Q: What is the target?

A: A response regulatory domain-containing protein from Gammaproteobacteria, possibly just one domain of it. The site spans helices, a strand and nearby loops.

Q: Here is the target sequence: MSRRIAIVEDEVAIRENYADVLRKQGYEVQTYANRKEAMSAFDLRLPNLAIIDIGLENEIDGGFTLCQSLRSMSDTLPIIFP

And the starting antibody Fv: VH: EVQLVESGGGLVKPGGSLKLSCTASGFTFSSNDMSWVRQTPEKRLEWVAFINYAGGRTYYPDTVKGRFTISRDNAENTLYLQMSSLKSEDTAIYYCARDDPDDRFYWGLGTTLTVSS VL: DIQMTQSPSSLSASLGGRVTITCKASQDVDYDLAWYQHKPGKGPRLLIHYAKTLEPGIPSRFSGSGSGRDYSFSISNLEPEDVATYYCLQEYKPFSFGAGTKLELK

How do they meet?

A: The heavy chain (H:) sits over target Asp43 and Leu44, while the light chain (L:) reaches Arg23, Arg45 and the strand from Glu28 to Thr31. Unprefixed residues are the target's, and numbering is sequential along each chain. All structures and outcomes here are computed, not measured.

Q: What does the first candidate do, with L:D32R in CDR-L1 and L:K93R and L:F95I in CDR-L3?

A: It is predicted to weaken binding, so the start remains the working design. No reliable pose emerges. Only L:Asp32 had a steady contact, against Gln30, and reversing its charge near target arginines may be unfavorable.

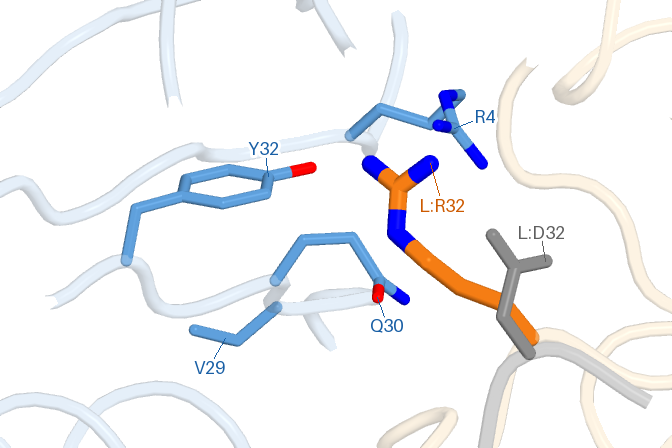
L:D32R laid onto the earlier pose near Arg4 and Gln30, with the old side chain gray, the new one orange and target residues blue. Here and below, any dashes link polar atoms that lie close in one sampled model; the text goes by what most predictions agree on, which may be fewer bonds.

Q: What about H:Y59D in CDR-H2, H:F105Q in CDR-H3 and L:Y92L in CDR-L3?

A: Predicted affinity is lower, and the placement is uncertain. H:Tyr59 hydrogen-bonded to Asp43 and lay against Leu44; an aspartate there could repel Asp43. The other positions made little steady contact.

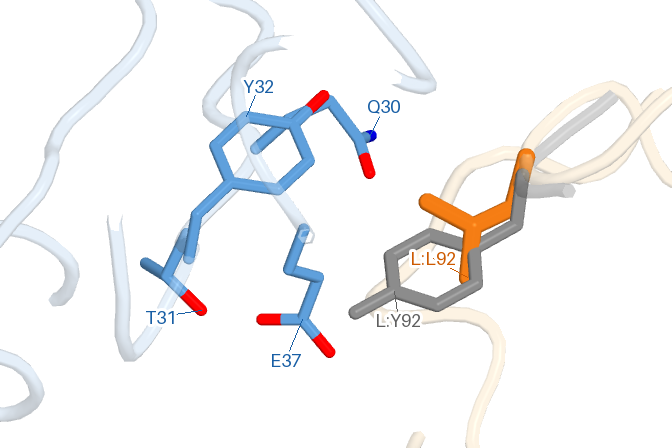
L:Y92L with Gln30, Thr31, Tyr32 and Glu37.

Q: And H:D33T in CDR-H1 with L:P94L in CDR-L3?

A: Predicted affinity is higher, making this the working design. L:Leu94 packs against Leu44, which proline only grazed. H:Thr33 still just brushes Leu44 but removes a charge beside it. Both plausibly suit this hydrophobic spot. Elsewhere, H:Tyr53 gains a hydrogen bond to the Met73 backbone.

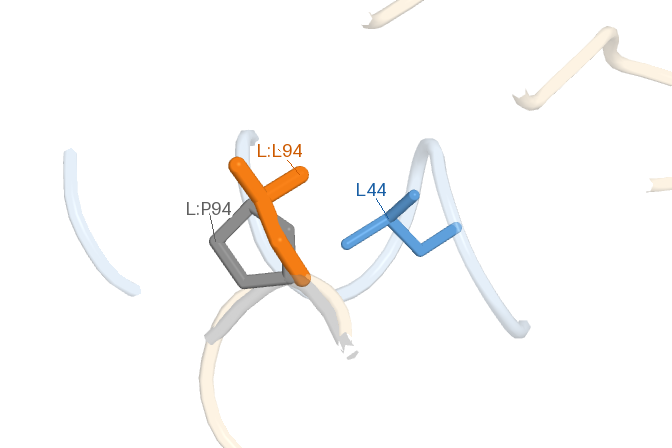
L:P94L beside Leu44.

Q: How do H:R57Q in CDR-H2, H:D102S in CDR-H3 and L:Y92F fare?

A: They are predicted to weaken binding. H:Gln57 still touches Asp43 but cannot form arginine's salt bridge. Lacking a hydroxyl, L:Phe92 loses the hydrogen bond to the Thr31 backbone, and it slips off Tyr32. H:Asp102 had only marginal contacts to lose.

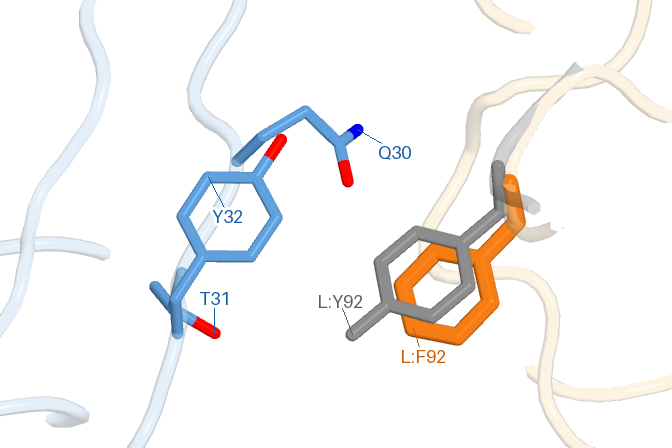
L:Y92F with Gln30, Thr31 and Tyr32.

Q: Suppose we combine H:Y53I in CDR-H2, H:D102E and L:D32H?

A: Predicted affinity falls. L:His32 hydrogen-bonds to Val29 and Gln30 but gives up the salt bridges that aspartate makes with Arg4 and Arg45 in the working design. H:Ile53 loses the bond to Met73, and H:Glu102 stays peripheral.

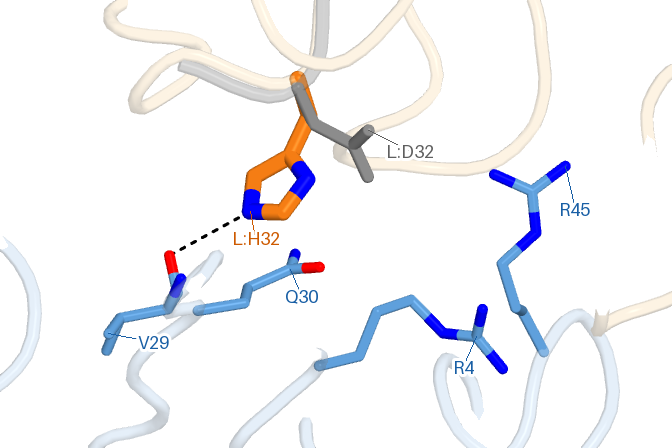
L:D32H among Arg4, Val29, Gln30 and Arg45.

Q: What of L:D32N with L:Y50H and L:T53K, the latter two in CDR-L2?

A: Predicted affinity is much lower, with no dependable pose. L:Tyr50 hydrogen-bonded to Arg23 and the Val29 backbone while lying on Glu28, a span histidine may be too short for. Asparagine also removes the charge L:Asp32 offered the arginines. L:Thr53 only skimmed Glu28.

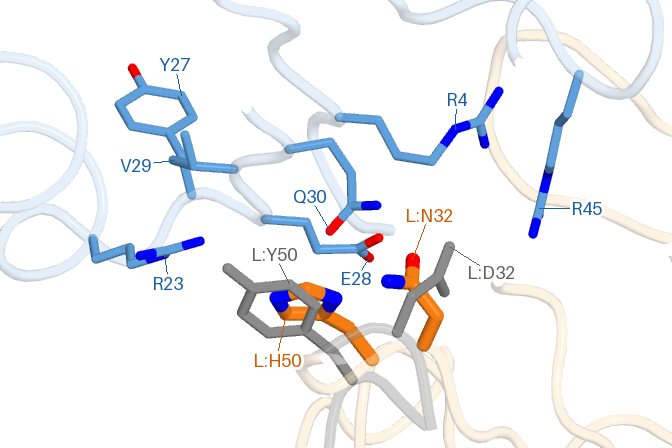
L:Y50H and L:D32N near Arg23, Glu28, Val29, Gln30 and Arg45.

Q: How about H:P101D in CDR-H3, L:D30Q in CDR-L1 and L:Y92H?

A: This candidate is predicted to strengthen binding and becomes the working design. L:Gln30 trades a salt bridge with Arg23 for a hydrogen bond, holds Thr31 and adds a backbone bond to target Gln30. L:His92 hydrogen-bonds to Gln30 and, through its backbone, to Tyr32. Neighboring L:Lys93 now pairs with Glu37, while H:Asp101 only approaches Leu44 and Arg45. A better polar fit along the strand is a likely explanation.

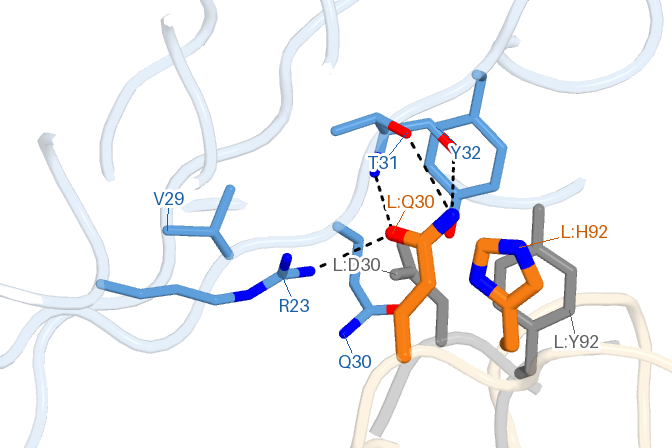
L:D30Q and L:Y92H along Arg23, Gln30, Thr31 and Tyr32.

Q: What happens with H:S31D in CDR-H1, L:D32Q and, in CDR-L3, L:E91G?

A: Binding is predicted to weaken. Both light-chain changes remove carboxylates: L:Glu91 paired with Arg45, and L:Asp32 with Arg4 and Arg45. That probably leaves this basic patch poorly matched. H:31 makes no steady contact either way.

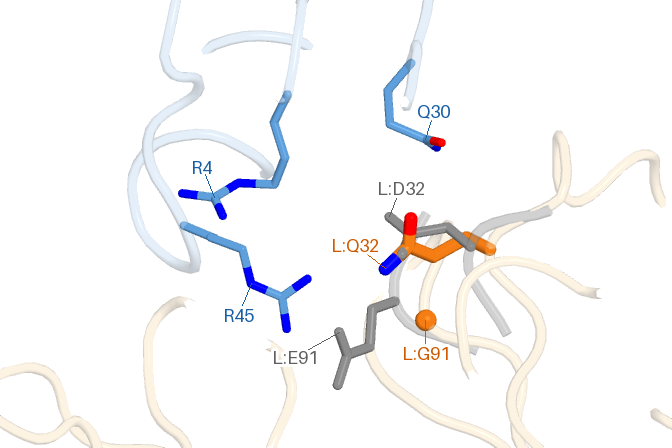
L:D32Q and L:E91G near Arg4, Gln30 and Arg45.

Q: And H:R104L in CDR-H3, L:V29I in CDR-L1 and L:H92Y?

A: Predicted affinity drops. The restored tyrosine merely grazes Thr31, losing histidine's hold on Gln30 and Tyr32. H:Leu104 removes a like charge near Arg45, but also a hydrogen bond to the Leu44 backbone. L:Ile29 has no steady contact.

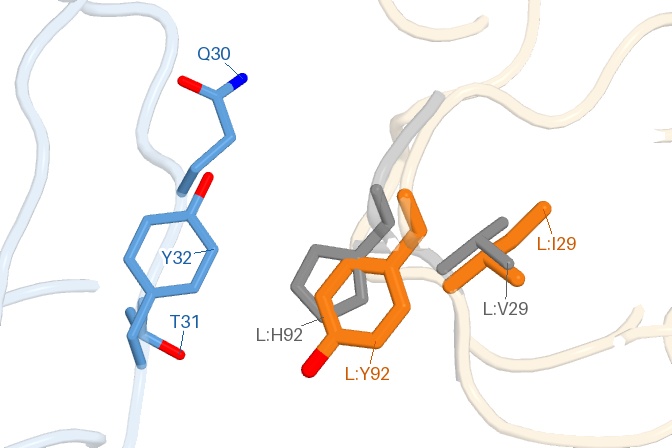
L:H92Y and L:V29I by Gln30, Thr31 and Tyr32.

Q: What do H:F50Y, H:Y53M and H:R57F, all in CDR-H2, do?

A: They are predicted to weaken binding greatly, and the pose shifts. H:Phe57 cannot form a salt bridge with Asp43. H:Tyr50 bonds to the Leu44 backbone but leaves Asp43, and H:Met53 makes no steady contact. New CDR-H3 salt bridges with Arg4 and Arg45 apparently do not compensate.

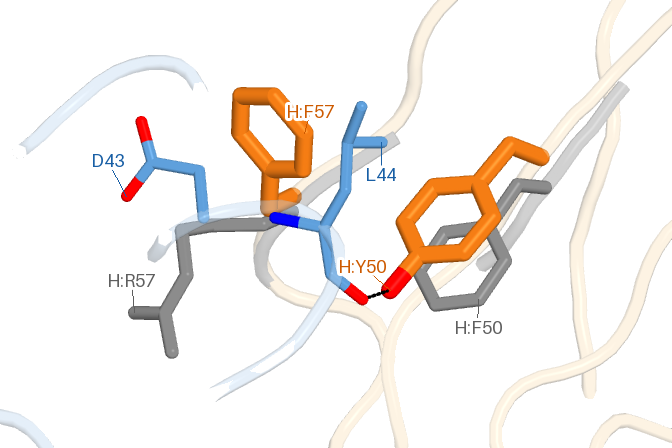
H:R57F and H:F50Y at Asp43 and Leu44, with the old binder laid onto the new pose.

Q: What about H:G55L in CDR-H2, H:D99N in CDR-H3 and L:E91D?

A: Predicted affinity rises, and these changes join the working design. H:Leu55 reaches Ser72, where glycine had no contact. The shorter L:Asp91 keeps the Arg45 salt bridge, and H:Asn99 brushes Leu44. H:Thr33 and H:Asn52 gain hydrogen bonds to the Asp43 backbone, suggesting a closer heavy-chain fit, though no single change can be credited.

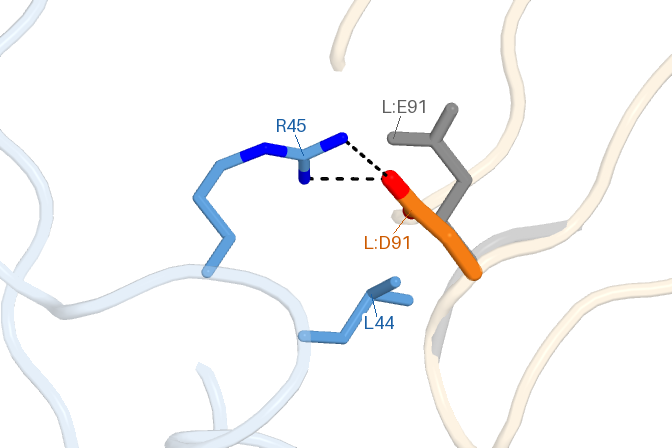
L:E91D beside Leu44 and Arg45.

Q: How do H:Y53N, H:Y59I and L:D91N compare?

A: They are predicted to weaken binding. H:Asn53 loses Met73, and H:Ile59 touches Leu44 instead of bonding to Asp43 and resting on Ser40. Neutral L:Asn91 keeps only a backbone hydrogen bond to Arg45. Salt bridges gained elsewhere seem insufficient.

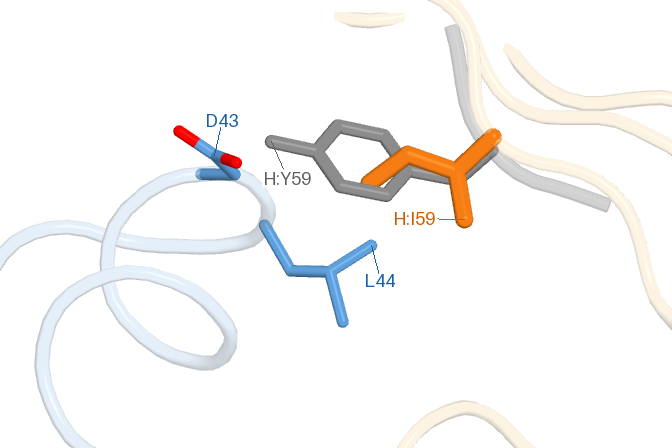
H:Y59I near Asp43 and Leu44, with the old binder laid onto the new pose.

Q: And H:T33S with the CDR-H2 changes H:N52D and H:L55I?

A: Predicted affinity is far lower, and no trustworthy pose is found. H:Asn52 hydrogen-bonded to both the side chain and backbone of Asp43; aspartate would set like charges together. The subtler changes could also disturb the contacts of H:Thr33 with Asp43 and H:Leu55 with Ser72.

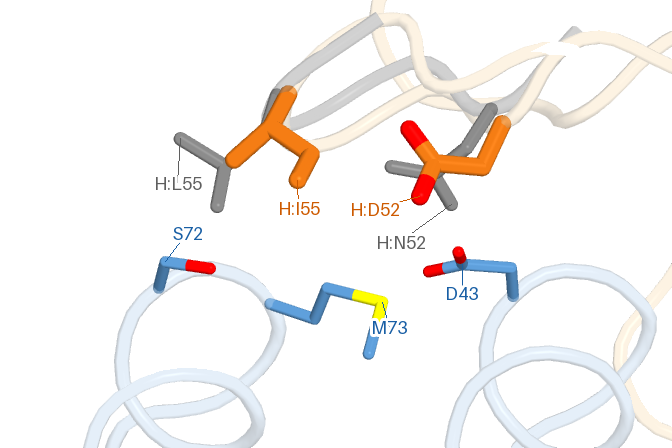
H:N52D and H:L55I laid onto the earlier pose near Asp43, Ser72 and Met73.

Q: What does H:Y53W with L:Y50Q give?

A: Lower predicted affinity. Tryptophan still covers Met73 but loses tyrosine's hydrogen bond to its backbone. L:Gln50 stays on Glu28 and bonds to Gln30, but releases Arg23 and Val29. Both tyrosines appear useful for combining a ring with a hydroxyl.

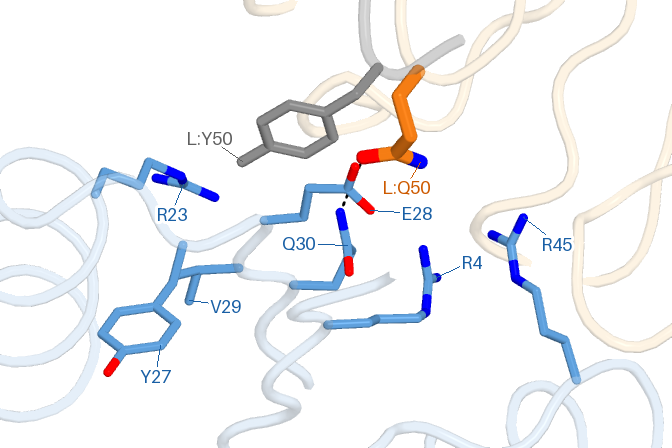
L:Y50Q among Arg23, Glu28, Val29 and Gln30.

Q: How about H:F50L and H:L55Y?

A: The pair is predicted to weaken binding. H:Leu50 retains Leu44 but not Asp43, perhaps for lack of the broad ring. H:Tyr55 touches Ser72 as leucine did. H:Thr33 also loses its bond to Asp43, and L:His92 lets go of Tyr32.

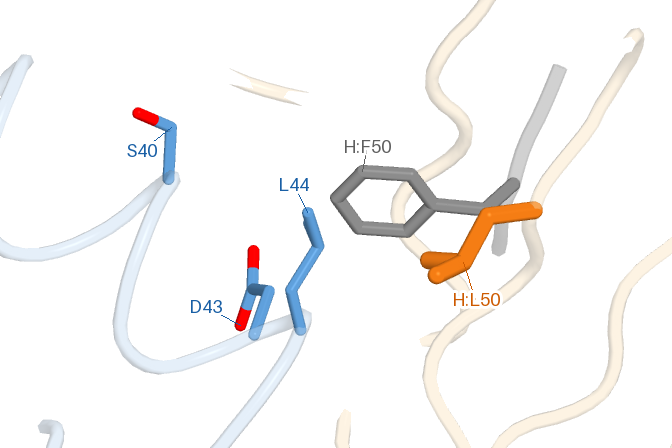
H:F50L with Ser40, Asp43 and Leu44.

Q: What follows from H:F50E, L:Y50N and the framework change L:H49D?

A: Predicted affinity falls sharply, and the pose cannot be settled. Glutamate replaces a ring lying on Asp43 and Leu44, and aspartate replaces a histidine bonded to Glu28, so both probably put acid against acid. Asparagine lacks the reach of L:Tyr50.

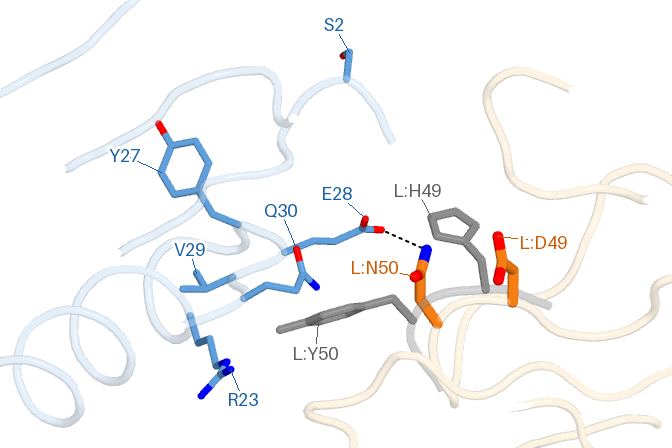
L:Y50N and L:H49D near Arg23, Glu28 and Val29.

Q: And H:N99T, L:Y50F and L:T53H?

A: Binding is predicted to weaken. L:Phe50 stays on Glu28, but without the hydroxyl it loses the bonds to Arg23 and Val29. L:His53 adds a hydrogen bond to Glu28, seemingly too little in exchange. H:Thr99 remains marginal.

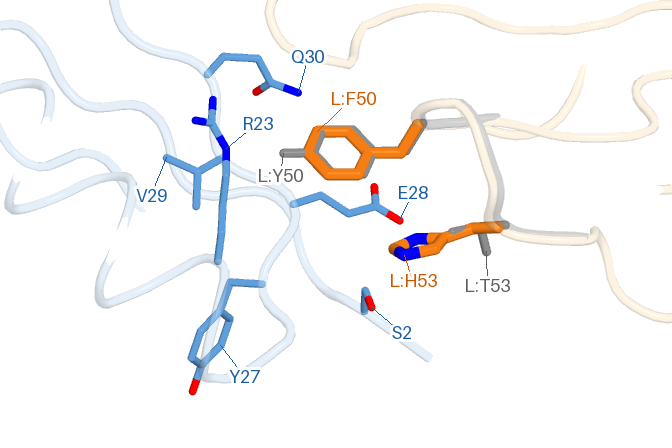
L:Y50F and L:T53H near Arg23, Glu28 and Val29.

Q: What about H:Y59S, L:D32N and L:L94V?

A: These are predicted to weaken binding substantially. Small H:Ser59 loses Ser40 and Asp43, a plausible cause. L:Asn32 keeps aspartate's contacts with Gln30, and L:Val94, like the leucine by now, only skims Leu44, so their own contacts explain little.

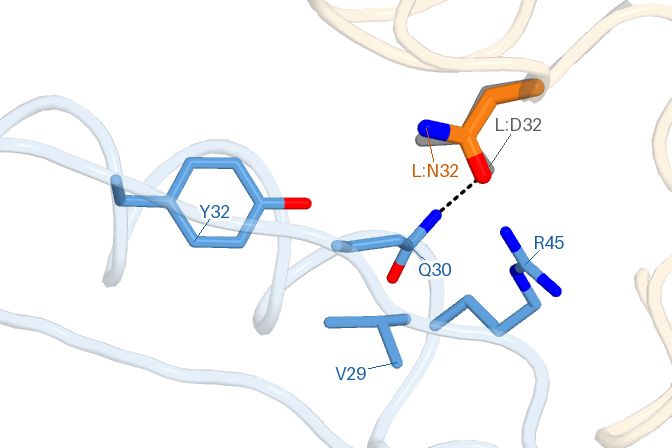
L:D32N near Val29, Gln30, Tyr32 and Arg45.

Q: Which design comes out best overall?

A: The working design carrying H:D33T, H:G55L, H:D99N, H:P101D, L:D30Q, L:E91D, L:Y92H and L:P94L. Its predicted affinity is far higher than the start's, and its interface is modelled with confidence.

Its sequence is: VH: EVQLVESGGGLVKPGGSLKLSCTASGFTFSSNTMSWVRQTPEKRLEWVAFINYALGRTYYPDTVKGRFTISRDNAENTLYLQMSSLKSEDTAIYYCARNDDDDRFYWGLGTTLTVSS VL: DIQMTQSPSSLSASLGGRVTITCKASQDVQYDLAWYQHKPGKGPRLLIHYAKTLEPGIPSRFSGSGSGRDYSFSISNLEPEDVATYYCLQDHKLFSFGAGTKLELK

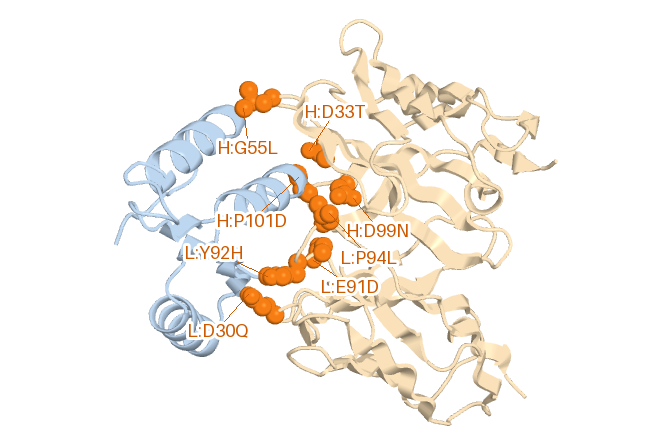
The final complex, with the target pale blue, the binder pale orange and side chains that differ from the start as orange spheres.

Q: What does this target want from a binder?

A: Changes came in groups, so individual roles are inferred. Around Asp43 and Leu44, the predictions favor hydrogen-bond donors at H:Thr33, H:Asn52 and H:Tyr59, a positive charge at H:Arg57 and a nonpolar ring at H:Phe50. H:Tyr53 and H:Leu55 extend the contact to Met73 and Ser72.

Near Arg45 they favor acids: L:Asp91, H:Asp103 and L:Asp32. From Arg23 along the strand to Tyr32, they favor the ring and hydroxyl of L:Tyr50 and polar side chains at L:His49, L:Gln30 and L:His92, with L:Lys93 meeting Glu37.

They disfavor acids facing Asp43 or Glu28, removing the charges near Arg45 or at H:57, and replacing the tyrosines at H:53, H:59 and L:50.